The starting design is a nanobody set against a haloacid dehalogenase superfamily enzyme, subfamily IA, from Eubacteriales. The structures here are model-generated, and every effect on binding is predicted by scoring them rather than measured.

Target sequence: MNKKILFDFDGTLVQSENILLAMYNELFEGKDYKDITQEDIEKLRSYSLIDKCKMLGISVYKIPKLYIESKKIYKKYLSSVELKDGVANMLHELKDQGFNLDILSSNDASTISEFVKNNDIDLFDHIYSSNNLFGKHHAIKNYLKKHNLTEKDIWYVGDEVRDIVSCKKAGVKIIAVTWGYDSEQILSEEKPDYLARKPQEILDILLN

Starting nanobody: EVQLVESGGGLVQAGGSLRLSCVASGIDIEDNFLAWYRQPPGNERDWVATILEEKTSYADSVKGRFTVSRDNAKNTLYLQMNSLEPEDTATYYCWDFENEIWGQGTLVTVSS

Backbone model:
């Protein structure tokens, strides 16, 4: 059975911790906000999105505007965004093995398309952008409908607890990666179908 | 057809109450980031209330008087408005962030 793999982008295919502090400072330039350090960013990985906002003094109702603004700022730093080591080899091997690869992300599809072309991973049939921050299971279900697929036809690969929760609601299997926005600790507690600690483990899971 | 449809607006005297409904069709609003906004005559659209999962938040001007809620079985967002003031006069809109969709609005007029 040929299966489709649906990847998240940020924190899954790319690592952006090297630009997160710079983006935070630019996003809140001229606003009353807490100063944070790189160590604070690492600590935040063990908290939910809502609790991250609480710790940073960010009112929940502001999240949509800040998310839109952050996408614009991200585009400015795109040249500093790096693939996670081993991801390119993993993606090329999956493609060689006959998998169909798609991206579903809250980031702009044009930004992602530019990145994949510039980084020798232009291997995706479709790149979808949606504001799938909280209702991601709807985005996954819409993807399935658009492609006339059932939940059994795809794997999801993501890096956040919200990905695990959404995949369970949609009935889709998930490989949770530990190198992204959420720590292995909180990912493990949500009981994904699989955990991957490096990109090679994604291959081991999907090819066995 | 994908849409949000508000209802329940109308004319009410100061001190009165109204309950607005926002019915979603063609989409499922369960667990979505949902909000009510209002646009007073001749002014910009202002945030009123937000619901995310079971957590709610309110603009200072309506806190204690308005309550946002959601009924997932009916695919409906509600705004219970109590102790209405003339300054609450506006067109009220529901908004679903995840689907980037607004309703058509429902007019609330509060007379003194």
């Amino acid at each position: 059975m040929n299966k489709k793999i649906l990847f998240d982008f940020d924190g899954t295919l790319v690592q952006s911790e090297n630009i997160l502090l710079a983006m935070y400072n630019e996003l809140f330039e001229g606003k009353d906000y807490k100063d944070i350090t790189q160590e604070d960013i690492e600590k935040l990985r063990s908290y939910s999105l809502i609790d991250k906002c609480k710790m940073l003094g960010i009112s929940v109702y502001k999240i949509p505007k800040l998310y839109i603004e952050s996408k614009k700022i991200y585009k400015k730093y795109l040249s500093s965004v790096e693939l996670k080591d081993g991801v390119a080899n993993m993606l090329h091997e999956l493609k060689d093995q006959g998998f169909n690869l798609d991206i579903l992300s809250s980031n702009d599809a044009s930004t992602i398309s530019e990145f994949v072309k510039n980084n020798d991973i232009d291997l995706f049939d479709h790149i979808y952008s949606s504001n799938n921050l909280f209702g991601k299971h709807h985005a996954i279900k819409n993807y399935l409908k658009k492609h006339n697929l059932t939940e059994k036809d795809i794997w999801y690969v993501g890096d956040e607890v919200r990905d695990i929760v959404s995949c369970k609601k949609a009935g889709v299997k998930i490989i949770a990666v530990t190198w992204g926005y959420d720590s292995e600790q909180i990912l493990s507690e949500e009981k994904p179908d699989y955990l991957a600690r490096k990109p090679q483990e994604i291959l081991d899971i999907l090819l066995n | 057809e994908v849409q949000l449809v508000e209802s329940g607006g109308g004319l009410v005297q100061a001190g009165g109450s109204l309950r607005l409904s926002c019915v979603a069709s063609g989409i499922d609003i369960e667990d979505n980031f949902l909000a009510w906004y209002r646009q007073p005559p001749g002014n910009e659209r202002d945030w009123v209330a937000t619901i995310l999962e079971e957590k709610t938040s309110y603009a200072d001007s309506v806190k204690g008087r308005f309550t946002v809620s959601r009924d997932n079985a009916k695919n409906t967002l509600y705004l219970q408005m109590n102790s209405l003031e003339p300054e609450d006069t506006a067109t009220y809109y529901c908004w679903d962030f995840e689907n980037e969709i607004w309703g058509q609005g429902t007019l609330v007029t509060v007379s003194s």

Numbering runs sequentially along each chain, without an antibody scheme. The nanobody sits across a helical patch of the target (I50, V60, Y61, P64) and the adjacent loop (N131, L133, F134, G135). Its F33, W47, L52, K55 and W95 pack on the patch, F97 bridges patch and loop, and E98 and E100 hydrogen-bond to the loop. To one side, the acidic CDR1 residues D28, E30 and D31 meet the target's helical H137, H138 and K169. Each mutant is built on the running best and compared with it.

## Mutant 1: N32->S

The binder's N32, in CDR1, only grazes the target's G135 and H138. Shortening it to serine gives a design that is inferior by the score, so the start remains the running best. The model cannot place this mutant with confidence. Such light contacts hardly explain that, though asparagine may help hold CDR1 in shape.

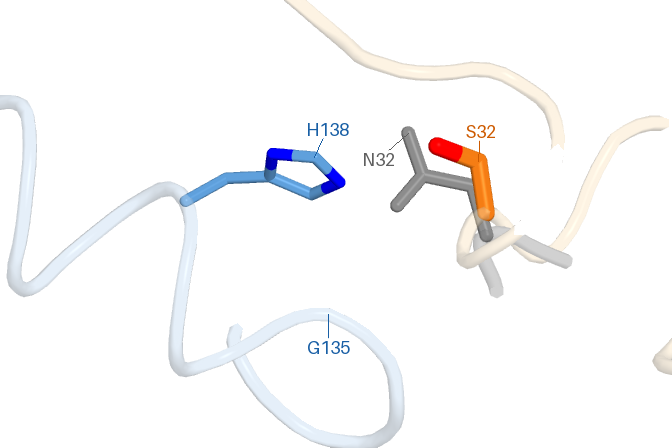
N32->S near the target's G135 and H138, with the old side chain gray, the new one orange and target residues blue. In every panel, a dashed line is a polar contact in that particular model; the discussion ignores those that don't recur across predictions.

## Mutant 2: I29->V + L52->V + T56->I

In CDR1, I29 brushes the target's H138. In CDR2, L52 packs against the target's I50 and F134, while T56 makes no lasting contact. The triple mutant is expected to be a stronger binder and becomes the running best.

V52 keeps F134 but leaves I50, and neither V29 nor I56 holds on to the target. Elsewhere, D31 gains a hydrogen bond to the target's H137 and F97 reaches its Y67, while E30 loses its bond to H138 and F33 leaves Y61. The interface may have settled differently, but no single mutation can take the credit.

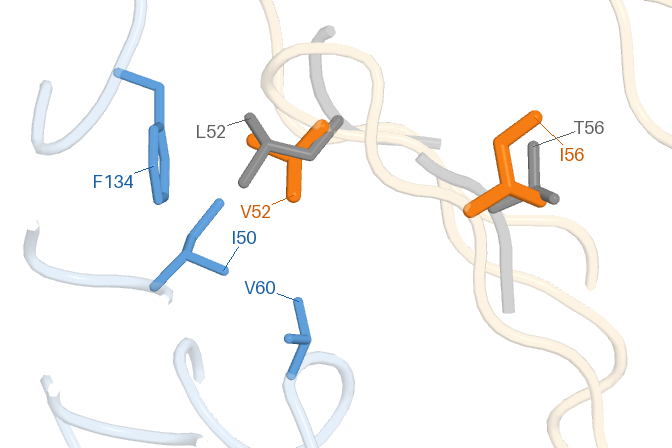
L52->V and T56->I, with the target's I50, V60 and F134.

## Mutant 3: D31->V + E54->S

The binder's D31 packs on and hydrogen-bonds to the target's H137 and forms a salt bridge with K169. Its E54, in CDR2, has no stable partner. The pair is computed to be unfavorable and is dropped.

V31 only skims the target's F134, G135 and H137, S54 stays free, and V52 picks up I50. Losing the aspartate's polar interactions is the likeliest cost, although the two mutations are not separated here.

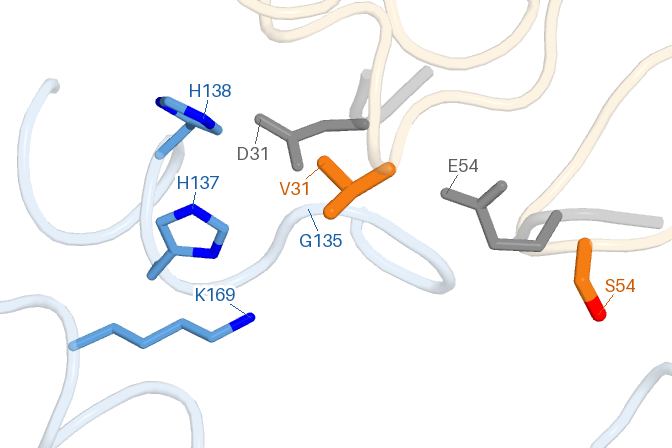
D31->V and E54->S, with the target's G135, H137, H138 and K169.

## Mutant 4: F97->L

F97, in CDR3, lies against the target's P64, Y67 and L133. With leucine there, the design is far less likely to bind, by the model, and is set aside. No reliable pose emerges. Leucine is still hydrophobic, so the site probably needs the broad, flat ring, which suits packing against proline and tyrosine.

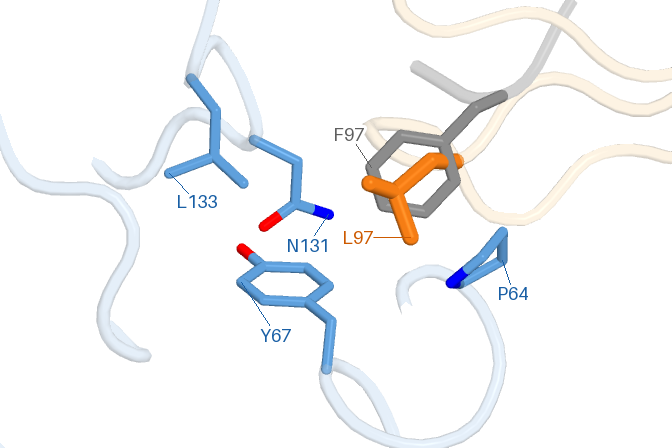
F97->L, with the target's P64, Y67, N131 and L133.

## Mutant 5: V52->T + F97->K

The binder's V52 rests on the target's F134, and F97 on P64, Y67 and L133. This mutant is far inferior by the score, leaving the running best unchanged. Its placement is uncertain. Both mutations bring polar groups to nonpolar contacts, but replacing F97 alone was already very costly, so the effect of threonine cannot be read.

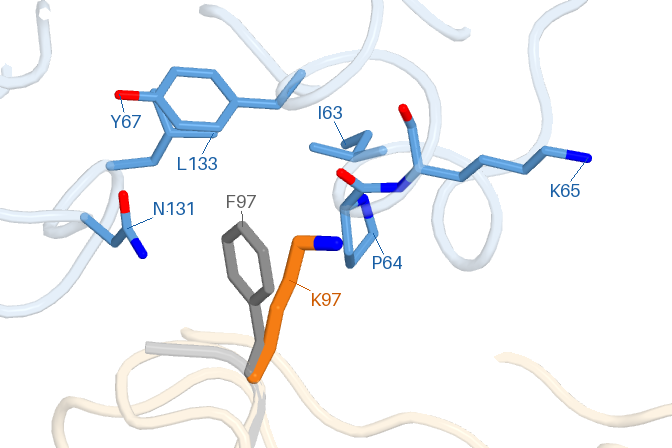
F97->K laid onto the earlier design's pose, with the target's I63, P64, K65, Y67, N131 and L133.

## Mutant 6: E54->S + K55->L

The binder's E54 has no steady contact, while its K55 packs on the target's I50 and sits near the target's K54, a like charge. The pair is computed to be favorable, and both mutations are carried forward.

L55 keeps the I50 contact, S54 still has no partner, and V52 now also meets the target's V60. Relief of the lysine-lysine repulsion is a plausible reason, though serine may contribute.

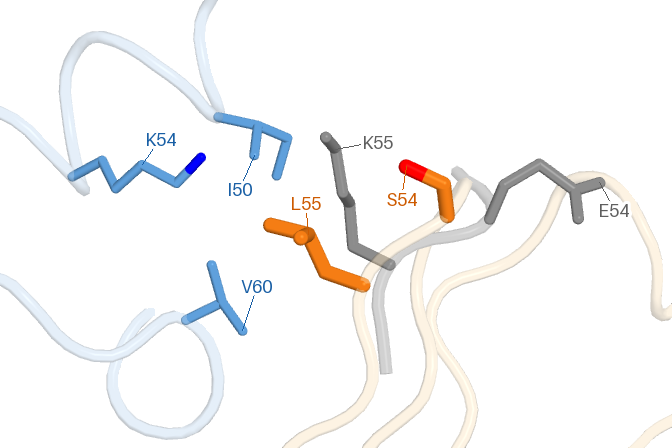
K55->L and E54->S, with the target's I50, K54 and V60.

## Mutant 7: F97->L

In the new background, F97 packs on the target's P64, Y67, N131 and L133, with a backbone hydrogen bond to N131. The leucine version is expected to be a much weaker binder and is not kept. Again the model finds no trustworthy pose, suggesting that the CDR2 changes cannot make up for the ring.

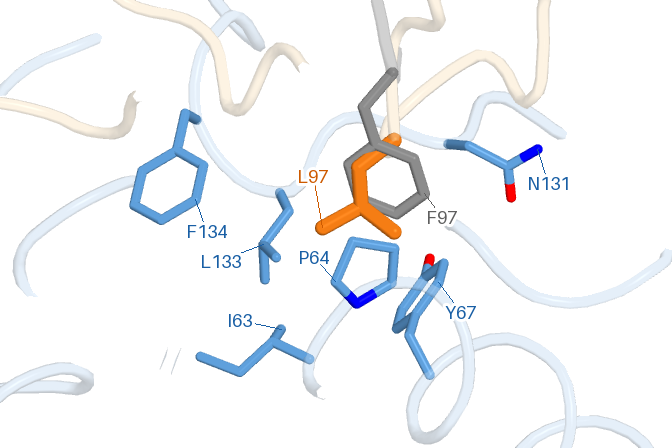
F97->L, with the target's I63, P64, Y67, N131, L133 and F134.

## Mutant 8: F33->Q

F33, in CDR1, nestles among the target's V60, I63, P64 and F134. Glutamine here is computed to be highly unfavorable, and the running best stands. The complex is no longer confidently modelled. A flexible, polar amide is presumably a poor substitute for a ring joining the hydrophobic patch to the loop.

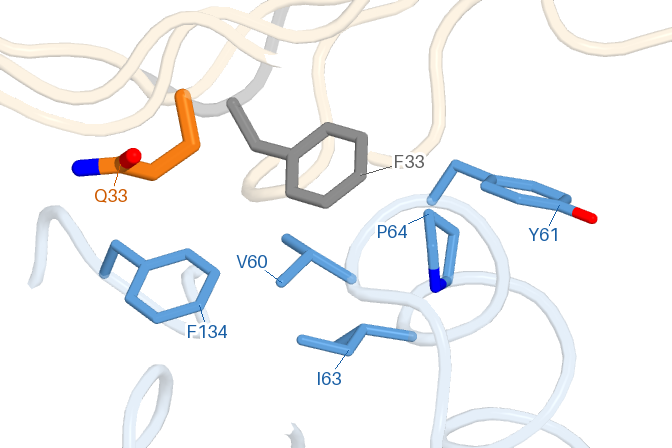
F33->Q, with the target's V60, Y61, I63, P64 and F134.

## Mutant 9: V52->I

The binder's V52 now touches the target's I50, V60 and F134. Isoleucine adds just one carbon, yet the mutant is far less likely to bind, by the model, and valine stays.

There is no dependable pose to inspect. Size alone is an unconvincing explanation, since the equally large leucine sat here at the start. Isoleucine's different branching may fit badly in this background.

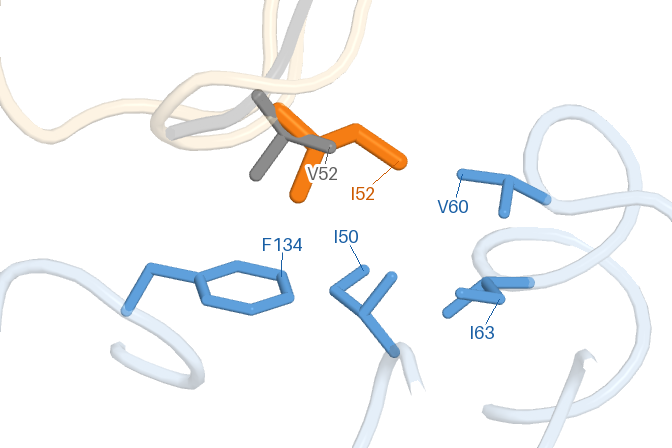
V52->I, with the target's I50, V60, I63 and F134.

## Mutant 10: L55->N

The binder's L55 packs against the target's I50. The asparagine mutant is superior by the score and takes over as the running best.

N55 contacts both I50 and V60. The binder's F33 trades the target's I63 for Y61, and E100 gains a hydrogen bond to N131, while V52 leaves V60 and F97 loses its backbone bond to N131. These exchanges give no clear cause. A small, neutral, polar residue may suit a spot near the target's K54, and the I50 contact evidently does not require a hydrophobic side chain.

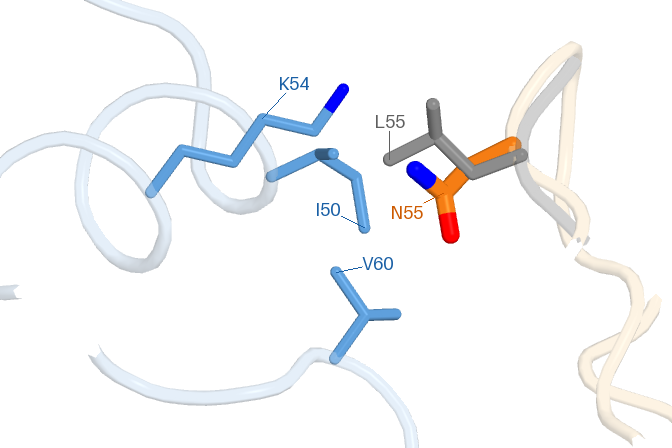
L55->N, with the target's I50, K54 and V60.

## Mutant 11: D31->L

D31 still has its packing and hydrogen bond with the target's H137 and its salt bridge to K169. With leucine, the design is expected to be a weaker binder, so aspartate is retained.

L31 packs on H137, V165 and K169 but can form neither polar interaction. Together with the earlier valine mutant, this suggests that nonpolar contact does not repay the loss of a carboxylate beside K169.

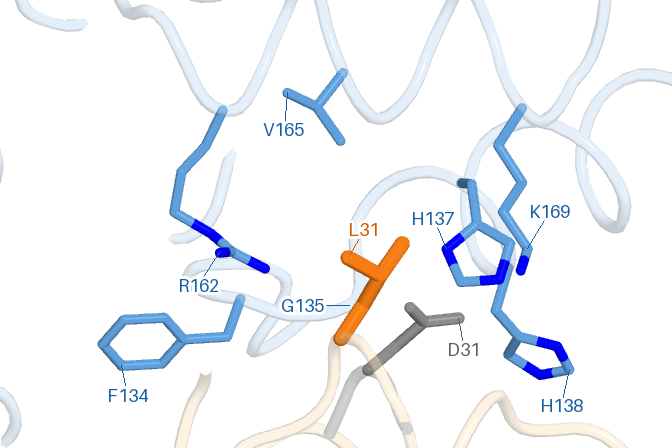
D31->L, with the target's F134, G135, H137, H138, R162, V165 and K169.

## Mutant 12: I27->V

I27, in CDR1, makes only glancing contact with the target's H138. Trimming it to valine makes the design more likely to bind, by the model, and this becomes the running best.

V27 has no steady contact of its own. E30 recovers its backbone hydrogen bond to H138, while D31 loses its hydrogen bond to H137. That swap does not obviously explain the gain, which may come from how CDR1 settles.

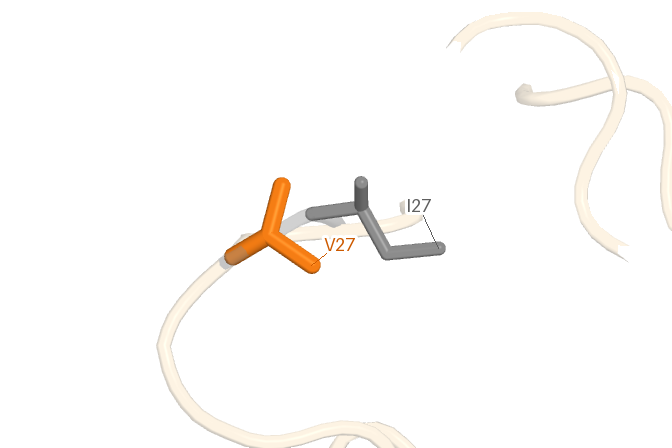
I27->V, with the old binder laid onto the new pose and no target residue close enough to draw.

## Mutant 13: F97->L

Here F97 packs on the target's P64, Y67 and N131 and bonds to N131 through the backbone. Leucine is once more far inferior by the score and is discarded, with no confident placement. The same result in three backgrounds argues that the ring itself matters.

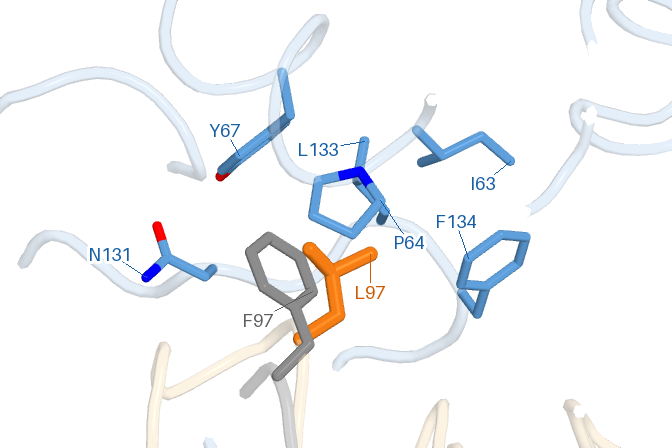
F97->L, with the target's I63, P64, Y67, N131, L133 and F134.

## Mutant 14: D28->Y + V52->N

The binder's D28 packs on the target's H138 and makes a backbone hydrogen bond with it, while V52 sits on I50 and F134. The combination is computed to be strongly unfavorable, and neither mutation is kept. The pose becomes uncertain. Tyrosine could crowd H138, or asparagine could spoil a hydrophobic contact, and this mutant cannot distinguish the two.

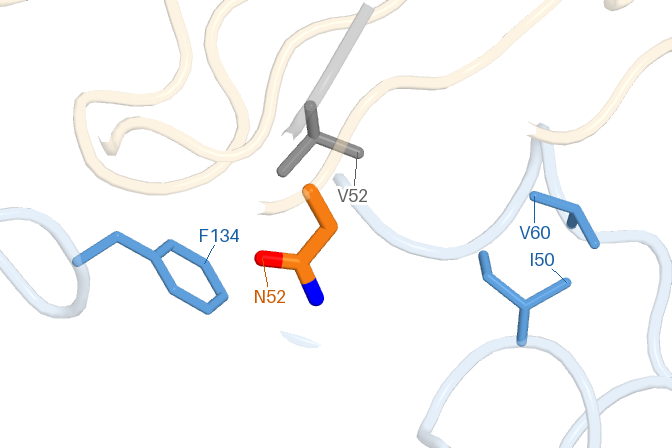
V52->N, with the target's I50, V60 and F134.

## Mutant 15: D28->N

This mutation removes the charge from the binder's D28, which rests against the target's H138, while preserving its shape. The design is about level by the score, so the running best keeps aspartate. N28 retains both the packing and the backbone hydrogen bond, implying that charge matters little here.

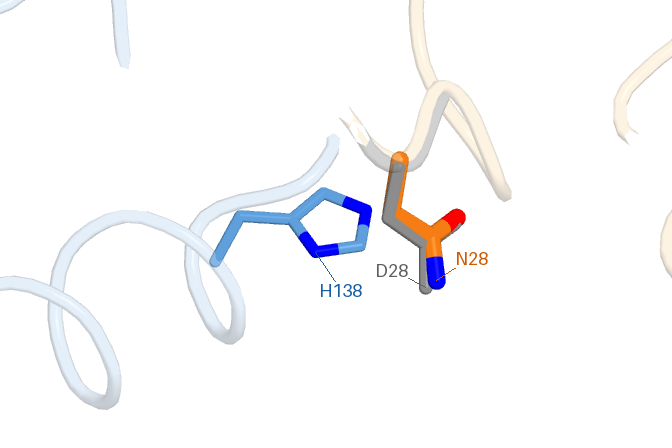
D28->N beside the target's H138.

## Mutant 16: N55->L + E98->Q

The binder's N55 touches the target's I50. E98, in CDR3, packs on N131 and F134 and hydrogen-bonds to the F134 backbone. The double mutant is expected to be a weaker binder and is not adopted.

L55 packs on I50 and V60. Q98 keeps both interactions with F134, but neither it nor E100 now packs on N131. That loosening may matter, but leucine at 55 had already trailed asparagine, so glutamine cannot be blamed alone.

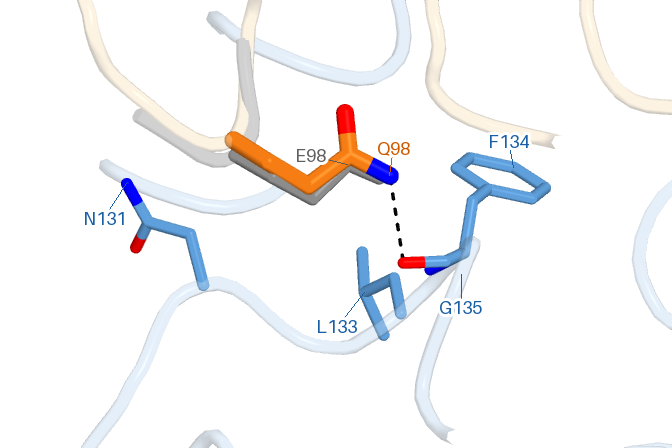
E98->Q, with the target's N131, L133, F134 and G135.

## What the target wants

The overall best is mutant 12, which carries I27->V + I29->V + L52->V + E54->S + K55->N + T56->I. It has a confidently modelled interface and is expected to be a much stronger binder than the start.

Final nanobody: EVQLVESGGGLVQAGGSLRLSCVASGVDVEDNFLAWYRQPPGNERDWVATIVESNISYADSVKGRFTVSRDNAKNTLYLQMNSLEPEDTATYYCWDFENEIWGQGTLVTVSS

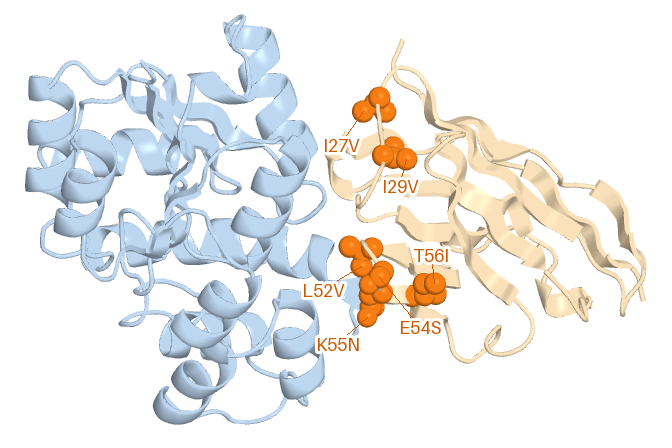
The final complex, with the target pale blue, the binder pale orange and side chains that differ from the start as orange spheres.

The predictions favor an aromatic core on the binder: F33 against the target's V60, Y61, P64 and F134, and F97 against P64, Y67 and N131. Beside it they favor a compact valine at 52, on the target's I50 and F134, and a neutral residue at 55, near the target's K54, with asparagine preferred to leucine.

At the polar edge, they favor the binder's D31 paired with the target's K169, and accept aspartate or asparagine at 28 against H138. The binder's E98 and E100 hydrogen-bond to the target loop, and W47 and W95 pack on Y61 and P64, though none of these was tested alone. Valine at 27 and asparagine at 32 are preferred, perhaps for the shape of CDR1.

The predictions argue against giving up either phenylalanine ring, putting a hydrophobic residue at 31, or assuming that a small change such as V52->I is harmless.